Antibody Fv variants against UPF0310 protein AMK43_10190

An asparagine on a target loop, contacted by both antibody chains at the outset, was the most distinctive residue of this site on the bacterial UPF0310 protein AMK43_10190. All structures and binding effects here were model predictions, and experiments might show otherwise.

Target sequence: MKYWMGTVSKEHVMIGVEGNFCQLCHGKSTPLKRMKKGDILIYYSPKISLNSDVKFQEITAIGKIKDENVYQFQMTENFIPYRRDVDYLKLNGKCTINELRNHPEWIKYAKQLRYGHFEISEDFFRFIYDLMK

Starting design: VH: EVQLVQSGAEVKKPGESLKISCKGSGYNFKFLGTGWVRQMPGKGLEWMGIILVILDLTRYSPSFQGQVTISADKSITTAYLQWSSLKASDTAMYYCARRVPYIGLDYWGQGTLVTVSS VL: DIVMTQTPLSSPVTLGQPASISCRSSQSVEDDDGMNFLSWLQQRPGQPPRLLIYDGSKRLSGVPDRFSGSGAGTDFTLKISRVEAEDVGVYYCMQSFKYPFTFGGGTKVEIK

In silico complex, binder last:
Amino acid sequence: MKYWMGTVSKEHVMIGVEGNFCQLCHGKSTPLKRMKKGDILIYYSPKISLNSDVKFQEITAIGKIKDENVYQFQMTENFIPYRRDVDYLKLNGKCTINELRNHPEWIKYAKQLRYGHFEISEDFFRFIYDLMK
Amino acid sequence: EVQLVQSGAEVKKPGESLKISCKGSGYNFKFLGTGWVRQMPGKGLEWMGIILVILDLTRYSPSFQGQVTISADKSITTAYLQWSSLKASDTAMYYCARRVPYIGLDYWGQGTLVTVSS
Amino acid sequence: DIVMTQTPLSSPVTLGQPASISCRSSQSVEDDDGMNFLSWLQQRPGQPPRLLIYDGSKRLSGVPDRFSGSGAGTDFTLKISRVEAEDVGVYYCMQSFKYPFTFGGGTKVEIK
Repeated sequence: MKYWMGTVSKEHVMIGVEGNFCQLCHGKSTPLKRMKKGDILIYYSPKISLNSDVKFQEITAIGKIKDENVYQFQMTENFIPYRRDVDYLKLNGKCTINELRNHPEWIKYAKQLRYGHFEISEDFFRFIYDLMK
Repeated sequence: EVQLVQSGAEVKKPGESLKISCKGSGYNFKFLGTGWVRQMPGKGLEWMGIILVILDLTRYSPSFQGQVTISADKSITTAYLQWSSLKASDTAMYYCARRVPYIGLDYWGQGTLVTVSS
Repeated sequence: DIVMTQTPLSSPVTLGQPASISCRSSQSVEDDDGMNFLSWLQQRPGQPPRLLIYDGSKRLSGVPDRFSGSGAGTDFTLKISRVEAEDVGVYYCMQSFKYPFTFGGGTKVEIK
């Protein structure tokens, strides 16, 4: 079981949560294919929407990769992103950048946010989950 | 088939209210944004704002903040642009357009001509 | 706000000859992944705008290959390799990198 962070706007996270899927890195297949069934995906949202200059900087969802199926979905004629189905957790708490900075590993992961999808430690996942549960 | 169908042309007097509509069909209205663009007679395009239904959030151009209200009714896949008190300077063509992430404004309504004269 | 400056204002062109339109932004519209949030719109006389090019260079489905976009960051160009009568209209660049979205002033392409 591996733990992953995706950097995705809150807008796109909420679309995925409603549809029980994930899309990563502008709809690329590679980040989806390296995850396995049962892996955990945590979304960090730097912005509310793709085009906003207003910072959001919060954890917005946690889910478990449901199966091994990576598929394309036609959202529009010209936007056909890859998707993977996700079982999202019900969350009652909040975790912002202020809380994230309290974990010693955050400095390392903050440098990786621009890559859009990267592996995190179980300890960092549990820190976040304890705040969000 | 993707369509954005706007309400018909309007002739109004200064001070009157107005609400024009844009019905989107053939796509997931909740997942894709709807923007509004003004084109004054003989002039270029001006972005007025956008509604992101999934977030229940509107964003306005600073030039239009407080001048209009953008809203939507997702049950009938319709976005709205509304004035509480029209001015003669509001005379223009108003377009709605579908916003797709990473692409922009890919489908446009036919336009609603609003004429405001004393 | 990101200011979009478009040149020329008018481009009269002989039928079958090329046209070239420049668009410059006051700040980069390129994200960390190299995606350029720059699109080109065509507005034929009496019609709504129509999207031609997105990501600086990608043609939308159904757009003829005589239209091509190039550039990155702050400097973008739209070219029409052989202008046809149906290409008459006003062309706008638009940035969708940051709110508010902003348009160039437009370039009128006409047959001389």

Numbering runs sequentially along each chain. Binder residues are marked heavy or light, and all others belong to the target. The asparagine, N51, met light CDR3. Heavy CDR1 and CDR2 covered the helical stretch from K10 to E18, while heavy CDR3 and light CDR2 met the loop bearing N78 and F79. The start was the first running best, and replacements were carried forward only where stated.

Light S61A/Y99S replaced a serine hydrogen-bonded to N78 and a tyrosine lying against N51 and S52. With these introduced, predicted affinity held about steady. The N78 bond disappeared, but light S99 kept the main-chain hydrogen bond to N51, suggesting that this link needed no aromatic ring.

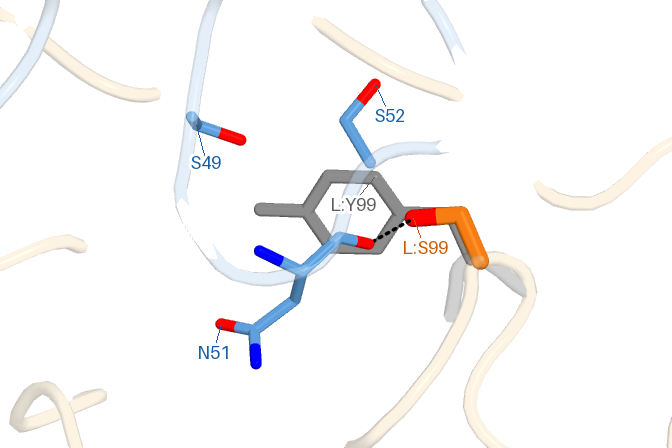
Light Y99S is shown beside target S49, N51 and S52, with the old side chain gray, the new one orange and target residues blue. The close-ups each come from a single predicted structure, whose polar contacts are dashed; the discussion ignores those that don't recur across predictions.

Heavy L52Y/L57I came with light L60F/S61A. The heavy leucines had touched E11 and grazed I48, respectively, and both light residues had met N78. In this variant, predicted recognition was far poorer than in the running best. No reliable complex emerged, so contacts could not explain the result.

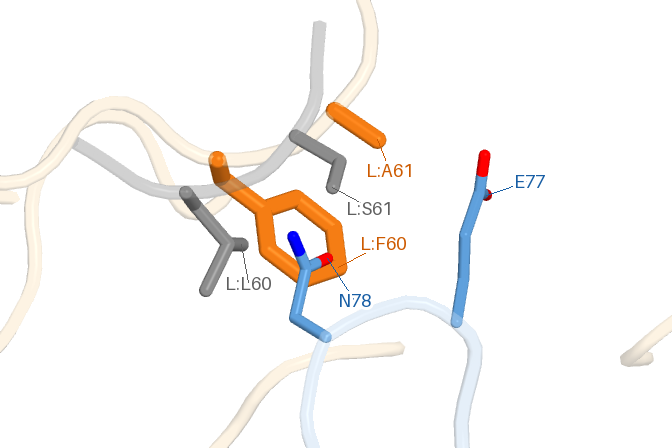
Light L60F/S61A is shown with target E77 and N78.

Light M35L/Y99E replaced a methionine without lasting target contact and the tyrosine beside N51 and S52. The pair was predicted to favor complex formation and was carried forward. Light L35 now rested against H26, while light E99 preserved the backbone bond to N51. The added nonpolar contact may have helped, though neither replacement was tested alone.

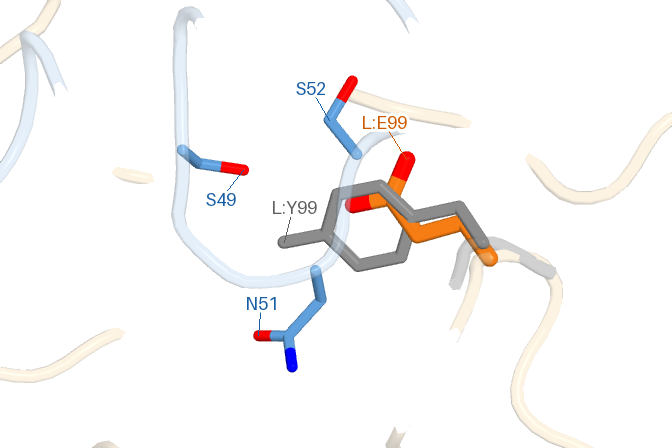
Light Y99E is shown with target S49, N51 and S52.

Heavy L55N with light Y54H changed a leucine against K10, E11 and I48 and a framework tyrosine against N78. In a word, the prediction was worse. Heavy N55 touched M14 instead, light H54 lost steady contact, and hydrogen bonds to H26 disappeared. Reduced packing at either position may have been responsible.

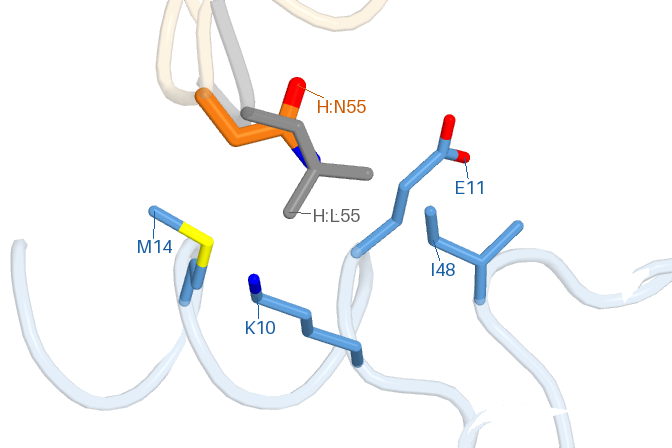
Heavy L55N is shown with target K10, E11, M14 and I48.

Heavy F31L/L32Y replaced a ring covering I15 and E18 and a leucine brushing M75 and T76. Introducing them was predicted to lower binding. Heavy Y32 bonded to the M75 backbone, but heavy L31 no longer reached E18 and heavy V100 left F79. The lost packing probably outweighed the polar gains.

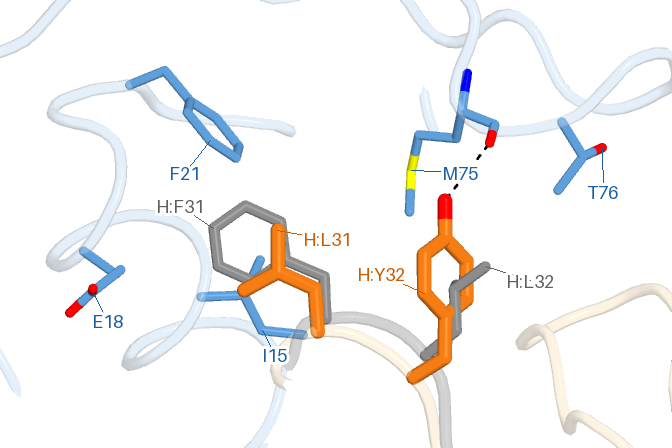
Heavy F31L/L32Y is shown with target I15, E18, F21, M75 and T76.

Heavy L32N/R59Y/R99K/Y107Q altered three residues with only marginal contacts, plus heavy R99, which formed a salt bridge with E11. With these in place, modelled affinity stayed about level. Heavy Y59 hydrogen-bonded to S52 and heavy K99 to N51, so the lost bridge was perhaps offset, or worth little.

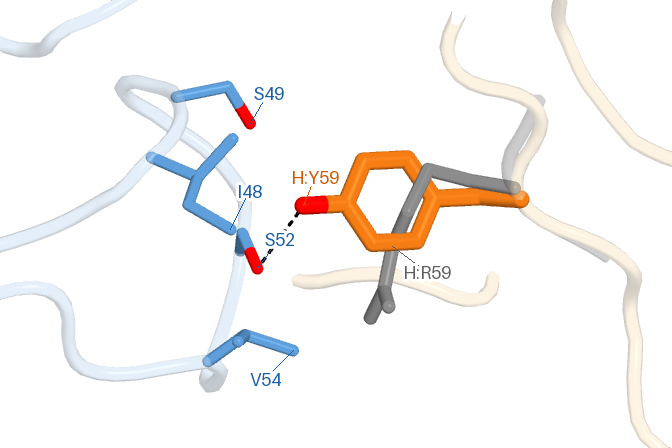
Heavy R59Y is shown with target I48, S49, S52 and V54.

Heavy V100T with light E99Q changed a valine against T76 and F79 and the glutamate at N51. Computed recognition was about equal to that of the running best. Both new residues kept those contacts, probably because each resembled its predecessor in shape.

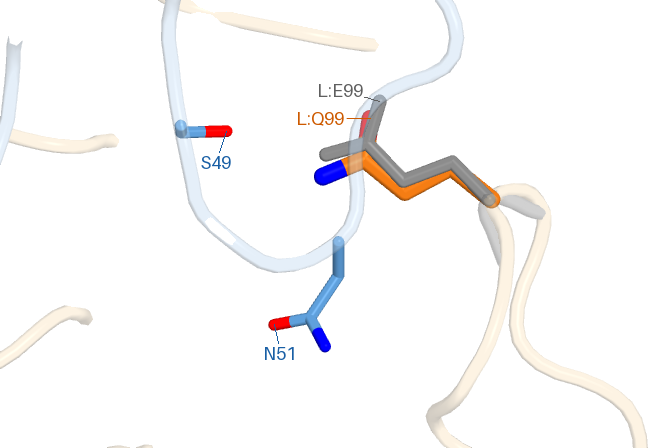
Light E99Q is shown with target S49 and N51.

Heavy L52H/P101V accompanied light D33I/E99Q. The leucine had touched E11, the proline H12 and F79, the aspartate H26 and the glutamate N51. The set was predicted to strongly disfavor complex formation. The binder could not be placed with confidence, leaving the cause open, although light E99Q had been tolerated before.

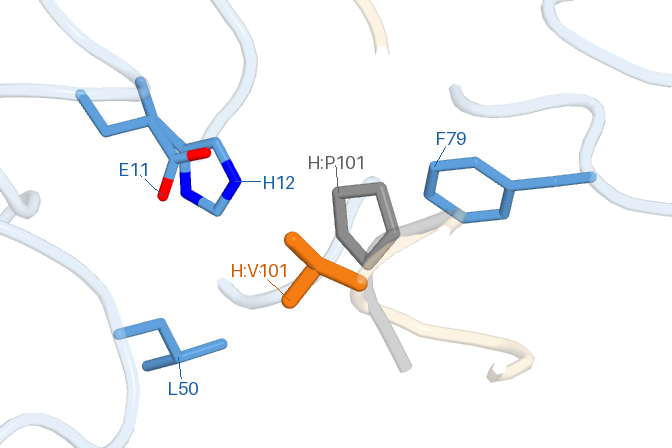
Heavy P101V is shown with target E11, H12, L50 and F79.

Heavy P101L with light L60Y replaced the proline against H12 and F79 and the leucine against N78. The predicted verdict was much worse. Heavy L101 traded F79 for L50, and heavy V100 and I103 also left F79. Light Y60 still met N78, but light S61 lost its bond there. Either replacement may have dislodged the binder from this loop.

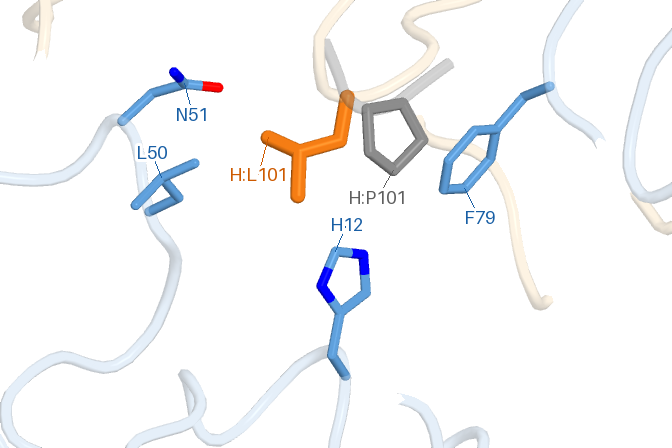
Heavy P101L is shown with target H12, L50, N51 and F79.

Heavy R99N/P101M came with light L35I/F97L. The arginine had paired with E11, the proline had touched H12 and F79, the leucine had met H26, and the phenylalanine had grazed L50 and N51. Introducing the set was expected to leave binding essentially intact. The salt bridge vanished, but heavy M101 and light I35 retained the earlier packing. Flexible methionine apparently could stand in for proline against F79.

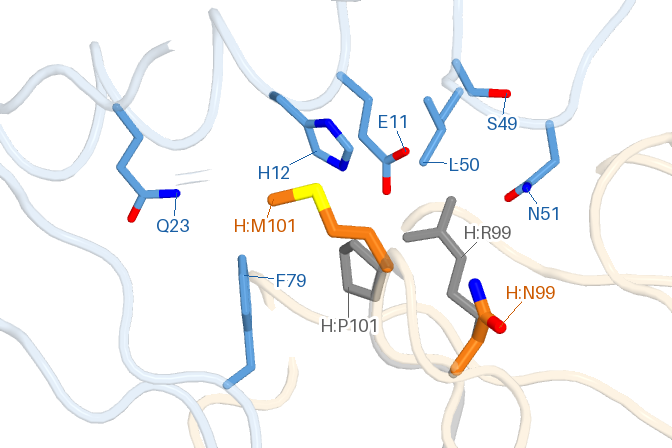
Heavy R99N/P101M is shown with target E11, H12, L50, N51 and F79.

Light L60W/F97L changed the leucine on N78 and the phenylalanine skimming L50 and N51. With these introduced, predicted affinity fell sharply. Light W60 still touched N78, but heavy I103 lost N78 and F79, and heavy V100 lost F79. Since light F97L had appeared in a neutral variant, the likelier cause was the bulky tryptophan forcing this loop away from heavy CDR3.

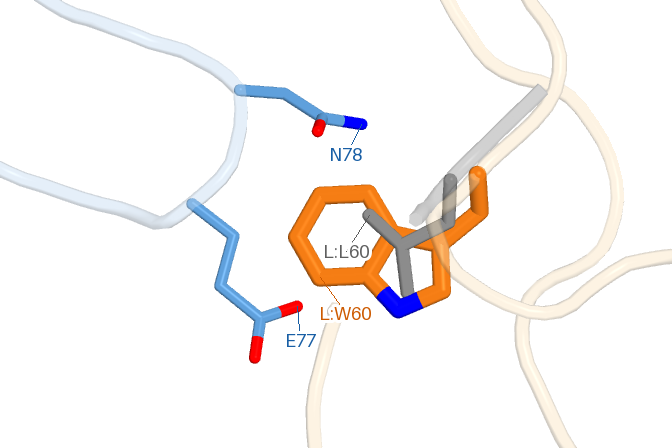
Light L60W is shown with target E77 and N78.

Light F37E/S61R/S96N/E99D replaced a ring against L50, a serine bonded to N78 and two residues whose backbones bonded to N51. In this variant, modelled recognition was poorer than in the running best. The N51 bonds survived, but light E37 made no lasting contact and light R61 only grazed N78. Placing a charge near nonpolar L50, or losing the N78 bonds, may have contributed.

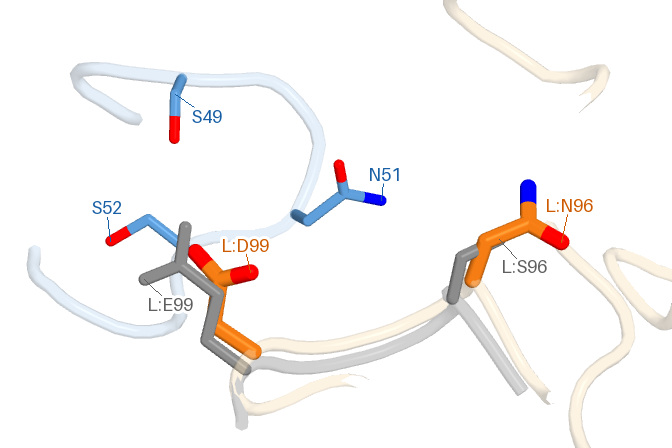
Light S96N/E99D is shown with target S49, N51 and S52.

Heavy G33S/T58A changed two residues with no consistent target contact. The pair was predicted to favor complex formation and joined the running best. Heavy S33 merely brushed E11 and heavy A58 stayed clear. Elsewhere, light F37 and F97 gained contacts with N51, and heavy R99 lost its salt bridge. Local contacts did not explain the gain, which may have reflected a shift in the loops.

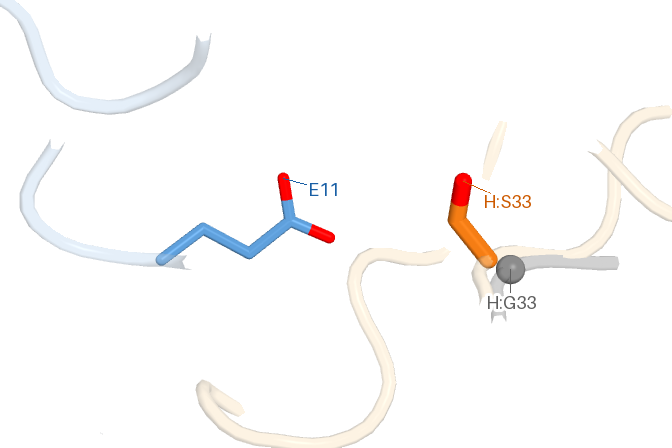
Heavy G33S is shown with target E11.

Heavy L55Y with light R59S replaced a leucine nestled among K10, E11, M14 and I48 and an arginine just reaching N78. In short, the prediction was far worse. Heavy Y55 lost E11, heavy L57 lost I48, and light S59 had no steady contact. Tyrosine may have fitted poorly against the helix, but these modest changes did not fully explain so large a drop.

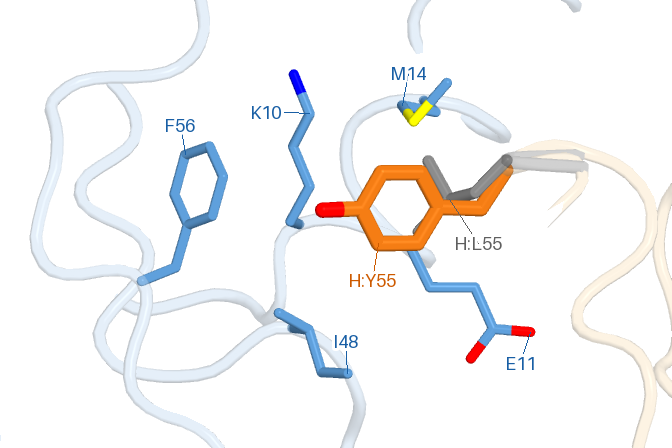
Heavy L55Y is shown with target K10, E11, M14, I48 and F56.

Heavy R99N came with light F37Y/F97Q/K98R. The lysine had formed a salt bridge with D53, and the other three had contacted N51. Introducing the set was predicted to raise binding, and it was kept. Light R98 maintained the bridge, while the other new residues made faint contact at most. Heavy R98 gained packing with T76, and light E99 with N51. Arginine may have paired better with D53, but no replacement could be credited alone.

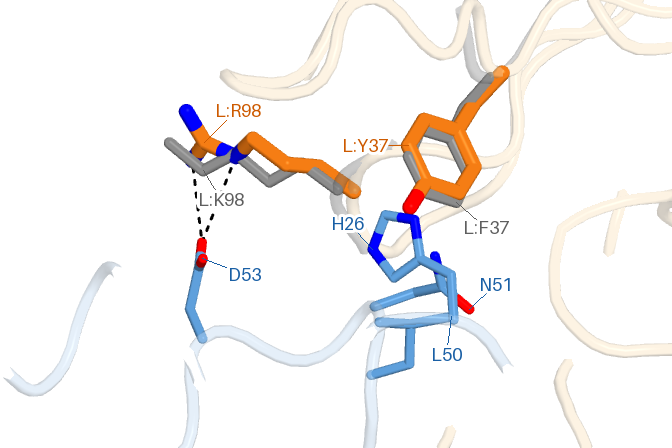
Light F37Y/K98R is shown with target H26, L50, N51 and D53.

The best design overall carried heavy G33S/T58A/R99N and light M35L/F37Y/F97Q/K98R/Y99E. It ranked far above the start in predicted binding, with a confidently modelled interface.

Final design: VH: EVQLVQSGAEVKKPGESLKISCKGSGYNFKFLSTGWVRQMPGKGLEWMGIILVILDLARYSPSFQGQVTISADKSITTAYLQWSSLKASDTAMYYCARNVPYIGLDYWGQGTLVTVSS VL: DIVMTQTPLSSPVTLGQPASISCRSSQSVEDDDGLNYLSWLQQRPGQPPRLLIYDGSKRLSGVPDRFSGSGAGTDFTLKISRVEAEDVGVYYCMQSQREPFTFGGGTKVEIK

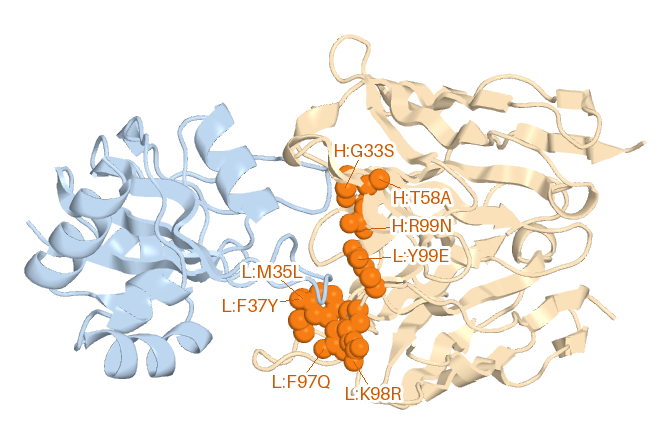
The whole final complex is shown with the target pale blue, the binder pale orange and side chains differing from the start as orange spheres.

Taken together, the predictions favored close packing around N78 and F79 by heavy V100, P101 and I103, with threonine tolerated at heavy 100 and methionine at heavy 101. Leucine suited light 60, beside a small residue at light 61. Along the helix they favored retaining aromatic heavy F31 and aliphatic heavy L52 and L55. Heavy K30, I54 and Y102 also carried contacts but were never varied. N51 was held through the backbones of light 96 and 99, the latter accepting several side chains. The best design also had a positive residue at light 98 facing D53, and needed no salt bridge from heavy 99 to E11.

Because replacements always came in groups, the warnings remained inferences. The predictions favored avoiding aromatic rings at light 60 and heavy 52, asparagine or tyrosine at heavy 55, and changes that drew heavy CDR3 away from F79.